Student: The target is a YbjN domain-containing protein from Micrococcales: MTQLLARELGAVQLTGDVPTPVTAARVAEWFARHQFSYFVDNDGDLGGLWRGRLFYFFLFGEHSEILQVRGQWHREVAIERLEEVLDVCNEWNADRIWPKAYARVRDNGMVHVVAEVATDLEHGVTDDQLNQLLFCGLSTGSMFFDSLDELYPDPAGVAP

The starting minibinder is: NLEYLNPIDLVALLKIMEPDDRKPFLEFILNELKNDDSEIGKELVKIAKEFMKVKSEKEFRKLAKELLEYYFKKYQ

This is the structural model for those sequences.
Amino acid sequence: MTQLLARELGAVQLTGDVPTPVTAARVAEWFARHQFSYFVDNDGDLGGLWRGRLFYFFLFGEHSEILQVRGQWHREVAIERLEEVLDVCNEWNADRIWPKAYARVRDNGMVHVVAEVATDLEHGVTDDQLNQLLFCGLSTGSMFFDSLDELYPDPAGVAP
Amino acid sequence: NLEYLNPIDLVALLKIMEPDDRKPFLEFILNELKNDDSEIGKELVKIAKEFMKVKSEKEFRKLAKELLEYYFKKYQ
């Protein structure tokens, strides 16, 4: 009785609800399930466009256990406005759990604005949890970039 | 995925990505739009093909500037 019951409970524990390591293949399978097109960049990382905005999906850490969804705002910002952009990022980060917003100064003197959600998955992730994390990165990154577009309307005024 | 993209946005995206990522991204654009008969889709394919010919960052910056100037005039 006890051994048979333990065997049945073990079989139940082997269902698809068990966390498994995050992998690029699981992320690519997620793209396929949602019919999202993607490309592979020069370093082998997955990327694509969501509502016209560029997102990358990185796996890093000693065991590739850290999932980072990283979005990039489409506009370069002049260095003279760096302090203003940093204030916008800092105010967002103080009020929000996600995404983490930051600025990068590039070699050409332009400033790029980035938003990311990074999660340490050292204990693995279920398919439902992975779905939630990927959607969170895309949704919250898009929300941040929408807020930037509102604060800084395109000076060219180009409309569709 | 590409329904929100216009020529100015395509050039802007290329400017913000790492130079080494541009070719894989351009190949993605060309593949996604290869059967797109819309005027915007055809125009994006033309732009992507021109950027595929670029061999240096200096050539890239020159082409990007010329295209942005052209499209800003066109869309006024």
């Amino acid at each position: 009785m006890t051994q048979l019951l333990a065997r049945e409970l073990g079989a139940v524990q082997l269902t698809g609800d068990v966390p498994t390591p995050v992998t690029a293949a699981r992320v690519a399978e997620w793209f396929a399930r949602h019919q999202f097109s993607y490309f592979v960049d020069n370093d082998g990382d997955l990327g694509g466009l969501w509502r016209g905005r560029l997102f990358y999906f990185f796996l890093f850490g000693e065991h590739s256990e850290i999932l980072q969804v990283r979005g990039q705002w489409h506009r370069e910002v002049a260095i003279e406005r760096l302090e203003e952009v940093l204030d916008v990022c800092n105010e967002w980060n103080a009020d929000r759990i996600w995404p983490k917003a930051y600025a990068r100064v590039r070699d050409n003197g332009m400033v790029h604005v980035v938003a990311e959600v990074a999660t340490d998955l050292e204990h693995g992730v279920t398919d439902d949890q992975l779905n939630q994390l990927l959607f969170c990165g895309l949704s919250t990154g898009s929300m941040f970039f929408d807020s930037l577009d509102e604060l800084y309307p395109d000076p060219a005024g180009v409309a569709p | 995925n590409l329904e929100y993209l216009n020529p100015i946005d395509l050039v802007a995206l290329l400017k913000i990505m790492e130079p080494d990522d541009r070719k894989p991204f351009l190949e993605f654009i060309l593949n996604e739009l290869k059967n797109d008969d819309s005027e915007i889709g055809k125009e994006l394919v033309k732009i992507a093909k021109e950027f595929m010919k670029v061999k240096s960052e200096k050539e890239f910056r020159k082409l990007a500037k010329e295209l942005l100037e052209y499209y800003f005039k066109k869309y006024q």

Tutor: Every structure and effect on binding discussed here comes from computation, not experiment.

Student: Binder L13 rests on target L49, and binder R61 forms a salt bridge with target E76. Does L13→R + R61→K bind more poorly than the start, as my colleague thinks?

Tutor: Yes, it is predicted to bind far more poorly, and no reliable placement emerges. Putting a charge against a leucine is a plausible cause, though the changes are not separated.

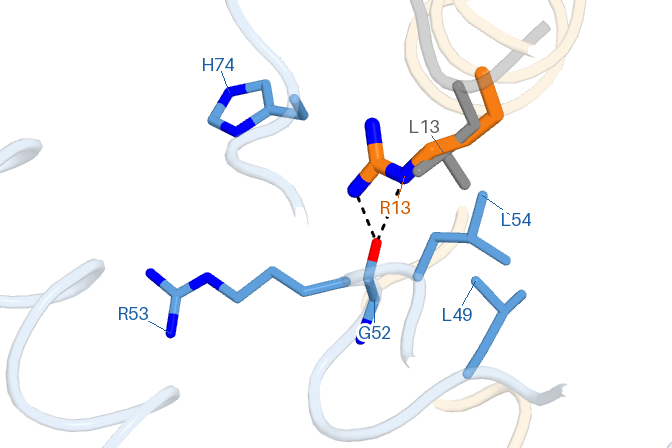
L13→R near target L49, L54 and H74, with the old side chain gray, the new one orange and target residues blue. The close-ups each come from a single predicted structure, whose polar contacts are dashed; only those that persist from model to model count as bonds in the text.

Student: Binder I8 touches target V158, while binder I16 contacts target Q72, H74 and H112, its backbone hydrogen-bonding to Q72. Does I8→M + I16→L give the target a stronger partner?

Tutor: No, a much weaker one in the prediction. M8 meets target A156 instead, and L16 adds target E76 but loses the hydrogen bond. Shape may matter here beyond hydrophobicity.

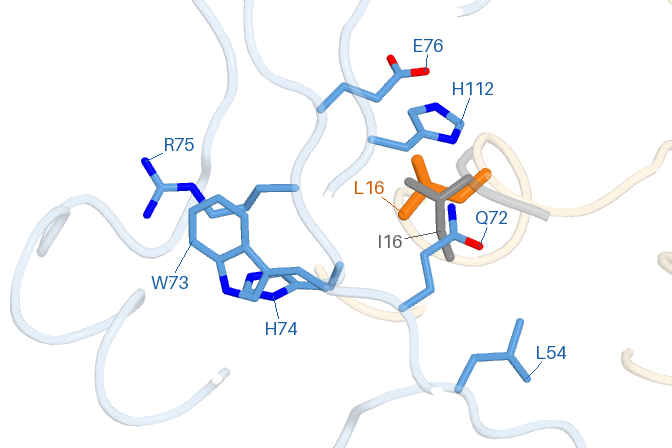
I16→L beside target Q72, H74, E76 and H112.

Student: Binder N1 hydrogen-bonds to the backbone of target S37; binder I29 has no stable contact. What does N1→L + I29→L do to the complex?

Tutor: It is predicted to weaken it. L1 only grazes target L49, binder L2 leaves that residue, and L29 stays uninvolved. Leucine's side chain cannot hydrogen-bond, which may explain the loss.

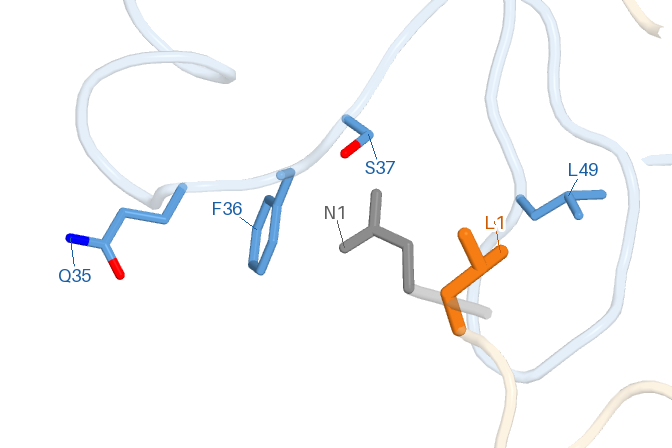
N1→L near target S37 and L49.

Student: N1→Y + I8→F alters the binder's contacts with target S37 and V158. Is it enhancing, neutral or detrimental?

Tutor: Detrimental to computed affinity. Neither ring settles on the target, and binder L13 and F72 lose target L49 and V158, respectively. The rings may be too bulky.

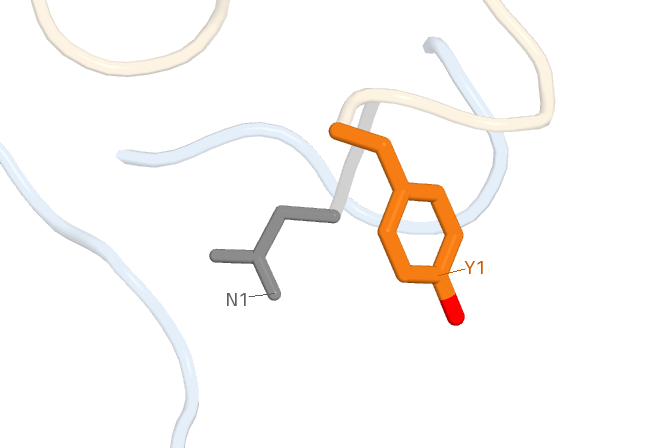
N1→Y, with the old binder overlaid on the new pose.

Student: Binder L5 touches target L49, and binder F25, in helix 2, touches target F39 and L49. How's binding affected by L5→I + F25→V?

Tutor: Probably negatively, the prediction says. I5 moves to target G52, and V25 keeps only F39. Binder D9 gains target H74, but binder Y4 and L13 lose their packing and I16 its backbone bond, perhaps outweighing the gains.

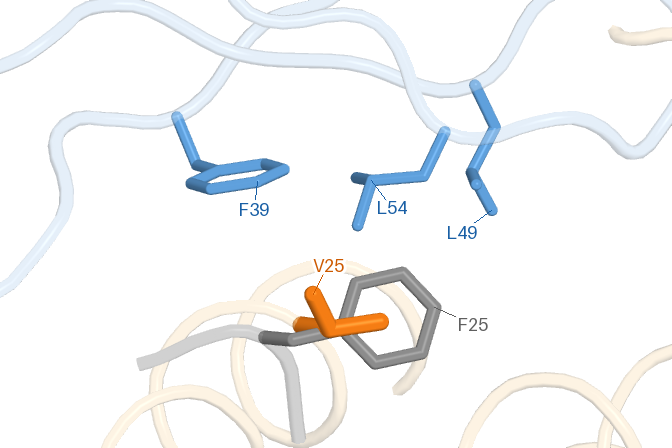
F25→V near target F39, L49 and L54.

Student: Neither binder D37, in a loop, nor E43, in helix 3, steadily touches the target. Is it true that D37→P + E43→D binds more poorly than the running best?

Tutor: Yes, predicted binding is poorer. Both positions stay out of contact, so the contacts don't explain it.

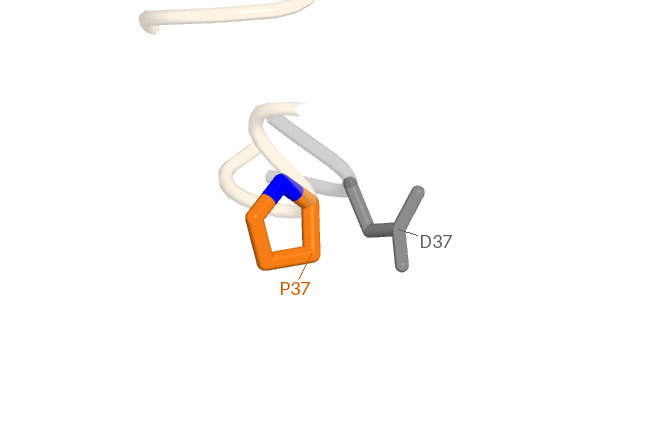
D37→P in a binder loop.

Student: Binder F28 lies across target S37, Y38 and F39, next to binder F25 on target F39 and L49. Does F25→S + F28→Y make a stronger partner?

Tutor: No, a weaker one is expected. The binder sits differently, and neither new residue holds a contact. Making both positions more polar may loosen the grip of helix 2.

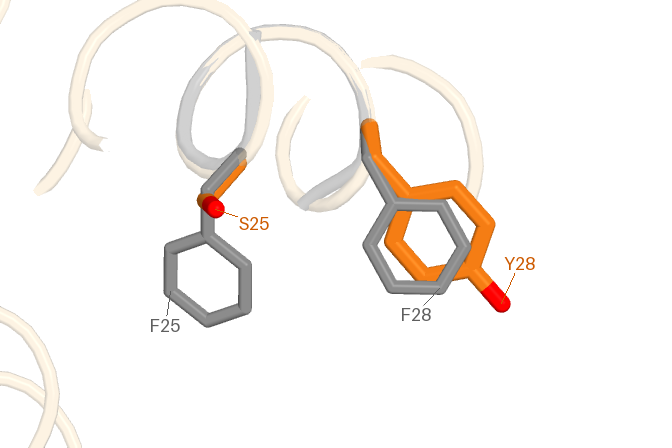
F25→S + F28→Y, with the old binder overlaid on the new pose.

Student: Binder I16 sits among target Q72, H74 and H112, and binder F72 covers target A156 and V158. What does I16→S + F72→L do to the complex?

Tutor: It probably weakens the modelled complex. S16 hydrogen-bonds to Q72 and, through its backbone, also to target R106 and H112; L72 retains only A156. The polar bonds may not repay the lost packing.

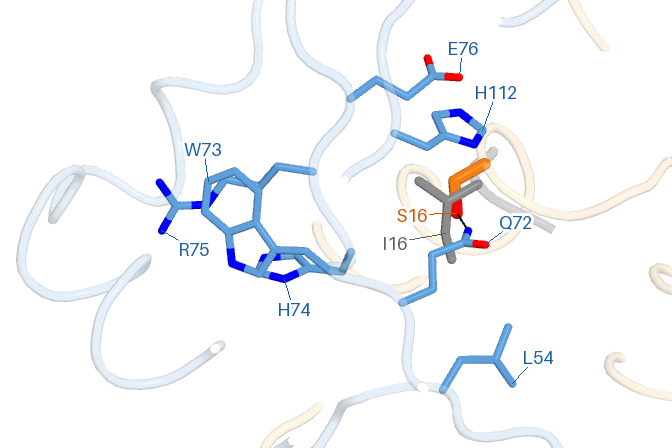
I16→S beside target Q72, H74 and H112.

Student: Binder L13 touches target L49, whereas binder I29 has no steady partner. How would you classify L13→V + I29→T?

Tutor: Detrimental to predicted affinity. V13 still reaches L49, but binder L2 no longer does. T29 makes no contact. Both new residues are beta-branched, which might destabilize their helices, but the contacts don't settle the cause.

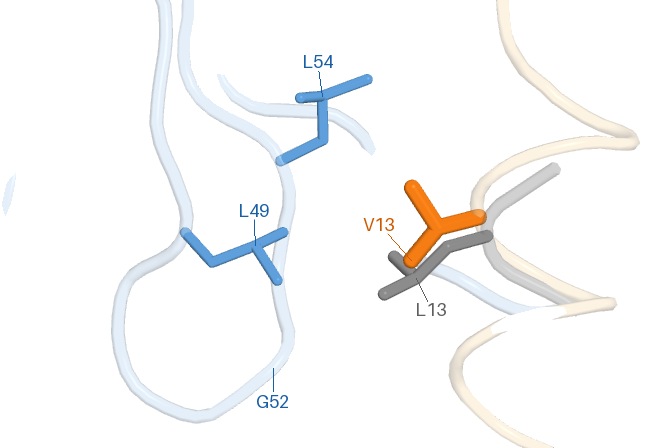
L13→V near target L49, G52 and L54.

Student: How's binding affected by F28→W alone, replacing the ring over target S37, Y38 and F39?

Tutor: Positively, in the prediction, so this mutant becomes the running best. W28 keeps those contacts, extends to target G48 and L49, and hydrogen-bonds to S37 and the Y38 backbone. The indole likely suits this strand edge by combining a broad face with an NH donor.

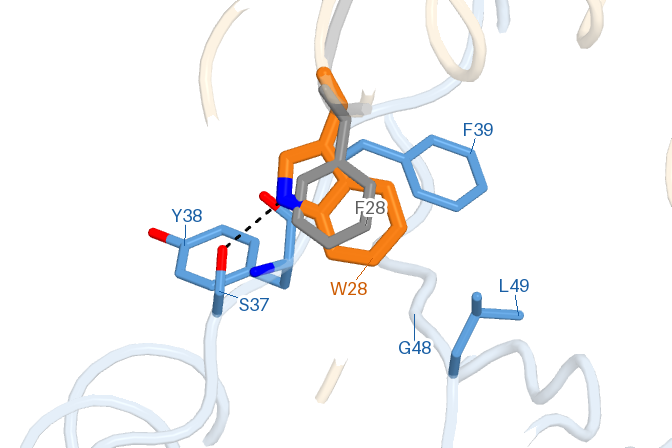
F28→W against target S37, Y38, F39, G48 and L49.

Student: Binder L2 and F25 both touch target L49, and F25 also meets target F39. Is my colleague right that L2→S + F25→W binds more poorly than the running best?

Tutor: Yes, far more poorly by computation, with no trustworthy bound arrangement. Serine removes a hydrophobic contact, and another tryptophan may crowd binder W28; either could be responsible.

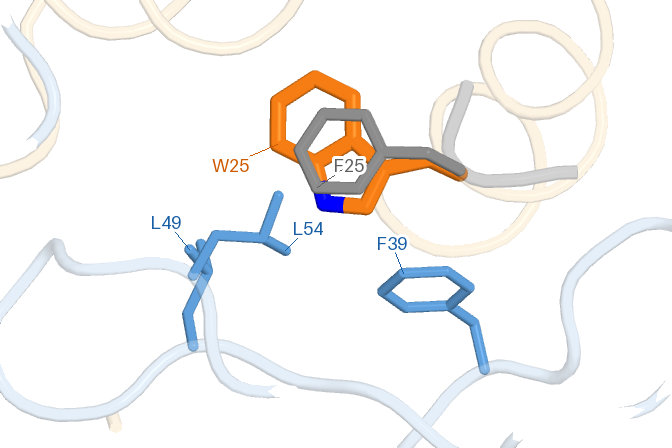
F25→W near target F39, L49 and L54.

Student: Binder A12 only brushes target H74 and A156, while binder R61 pairs with target E76. Does A12→Q + R61→Q give a stronger partner?

Tutor: Yes, a stronger predicted partner, and both changes join W28 in the running best. Q12 lies against H74, while Q61 gives up the salt bridge and binder F72 loses target V158. The longer reach at 12 may outweigh those losses, though neither change appears alone.

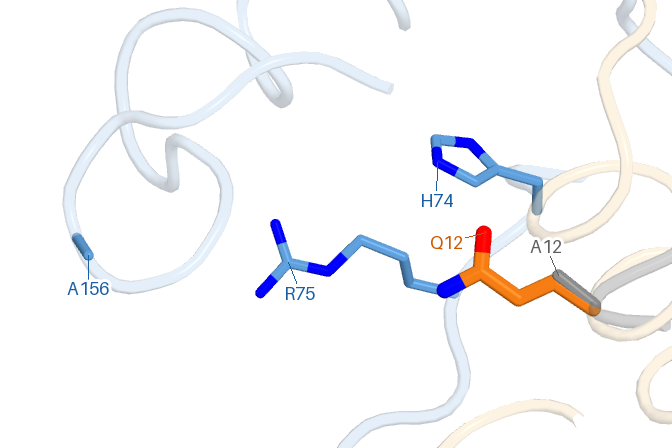
A12→Q near target H74, R75 and A156.

Student: Binder N6 grazes target P160, and binder F25 still spans target F39 and L49. What does N6→D + F25→L do to the complex?

Tutor: It weakens it, as modelled. D6 has no steady contact, and L25 keeps only F39. Binder Y4 and I16 also lose target R51 and L54, respectively, so the cost may be spread across the interface.

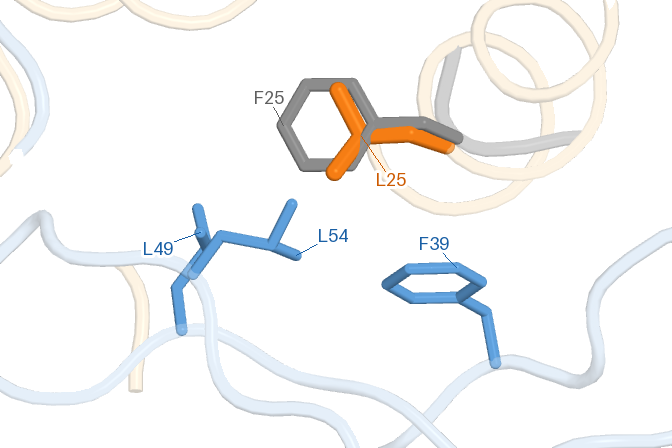
F25→L near target F39, L49 and L54.

Student: Binder I16 nestles among target L54, Q72, H74 and H112, and binder W28 covers the patch around target F39. How would you classify I16→Q + W28→S?

Tutor: Severely detrimental to predicted affinity, leaving no dependable pose. Making both of these well-packed side chains polar probably removes major anchors.

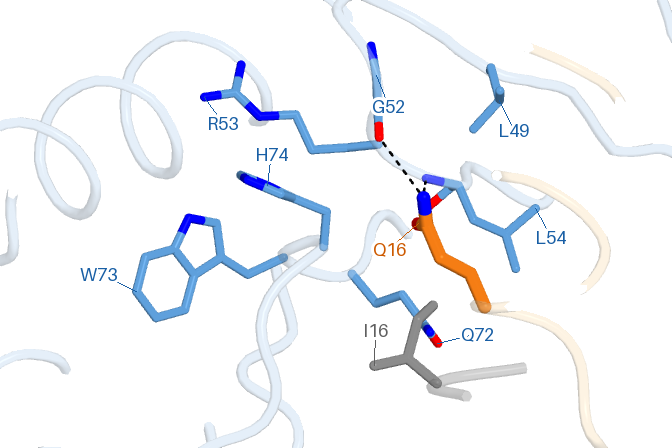
I16→Q near target L54, Q72 and H74.

Student: Binder W28 and E32 both hydrogen-bond to target S37, and W28 also to the backbone of target Y38. How's binding affected by W28→Y + E32→Y?

Tutor: Negatively, by prediction. Y28 keeps much of the packing and bonds to the backbone of target L49, but the earlier hydrogen bonds vanish, and Y32 merely skims S37. Those polar contacts may be worth more than another ring.

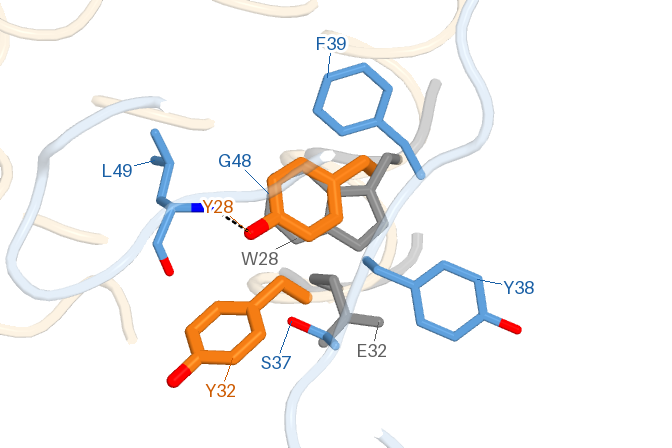
W28→Y + E32→Y beside target S37, Y38, F39 and L49.

Student: N6→D + F25→A alters a light touch on target P160 and the ring on target F39 and L49. Does it bind more poorly than the running best, as my colleague suspects?

Tutor: No, predicted binding is comparable, and the running best stays. D6 makes no contact and A25 touches F39, while binder M17 shifts from target L54 to F39. Since leucine fares worse alongside the same N6→D, size alone is no guide; alanine may leave room for compensating repacking.

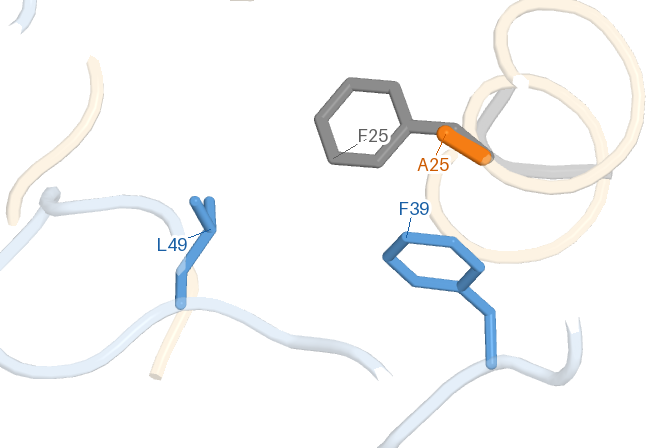
F25→A near target F39 and L49.

Student: With binder F25 on target F39 and L49, and binder E32 bonded to target S37, does F25→R + E32→T give a stronger partner?

Tutor: No, a far weaker one is predicted. The binder shifts, R25 only grazes target H34 and Q35, T32 holds nothing, and binder K15 loses its salt bridge to target E76. The hydrophobic patch probably tolerates charge badly.

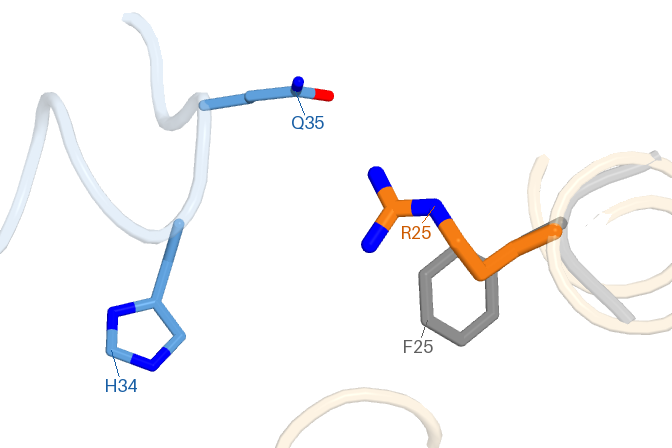
F25→R near target H34 and Q35, with the old binder overlaid on the new pose.

Student: In binder helix 1, D9 scarcely reaches target H74, and L13 touches target L49. What does D9→L + L13→T do to the complex?

Tutor: It strengthens the predicted complex, and both changes are kept. L9 fits against target G52 and H74, T13 meets target L54, and binder M17 and P24 gain target F39 and N42, respectively. Replacing a poorly engaged charge with hydrophobic packing may help, but the credit belongs to the pair.

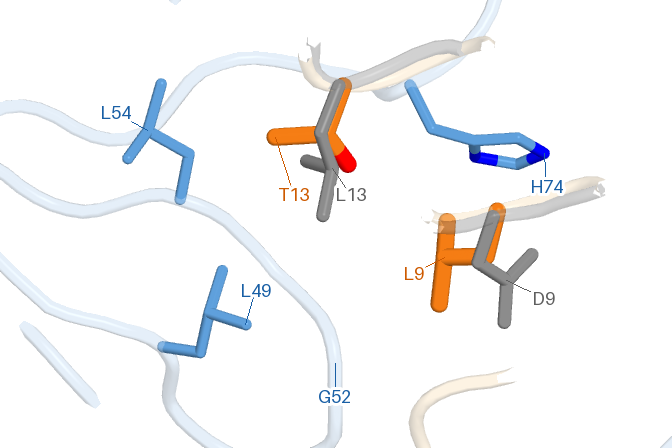
D9→L + L13→T near target L49, G52, L54 and H74.

Student: Which design is best overall?

Tutor: The one carrying D9→L + A12→Q + L13→T + F28→W + R61→Q, predicted to bind far better than the start: NLEYLNPILLVQTLKIMEPDDRKPFLEWILNELKNDDSEIGKELVKIAKEFMKVKSEKEFQKLAKELLEYYFKKYQ

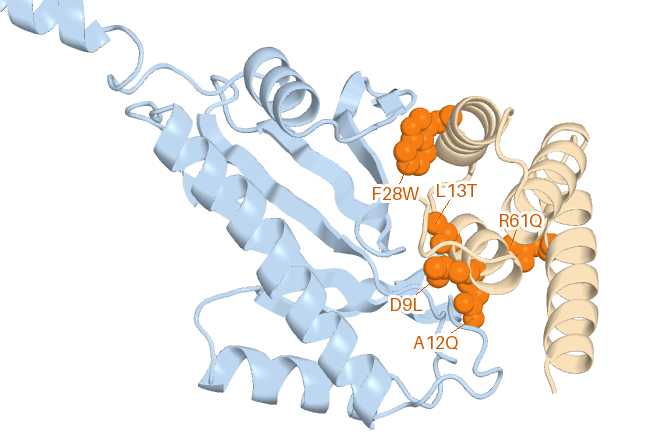
The final complex, with the target pale blue, the binder pale orange and side chains differing from the start as orange spheres.

Student: What does this target want from a binder?

Tutor: The predictions favor tryptophan at binder position 28, packing and hydrogen-bonding around target S37, Y38 and F39, with binder N1 and E32 as further partners for S37. In helix 1, they favor leucine at 9 and glutamine at 12 against target H74, threonine at 13 alongside that leucine, and isoleucine at 16 among target L54, Q72, H74 and H112. Binder K15 keeps a salt bridge to target E76, while the one from binder R61 appears dispensable. Position 25 suits phenylalanine, though alanine is tolerated.

They disfavor arginine at 13 or 25, tryptophan at 25, and polar replacements for I16 or W28, although these warnings all rest on paired changes.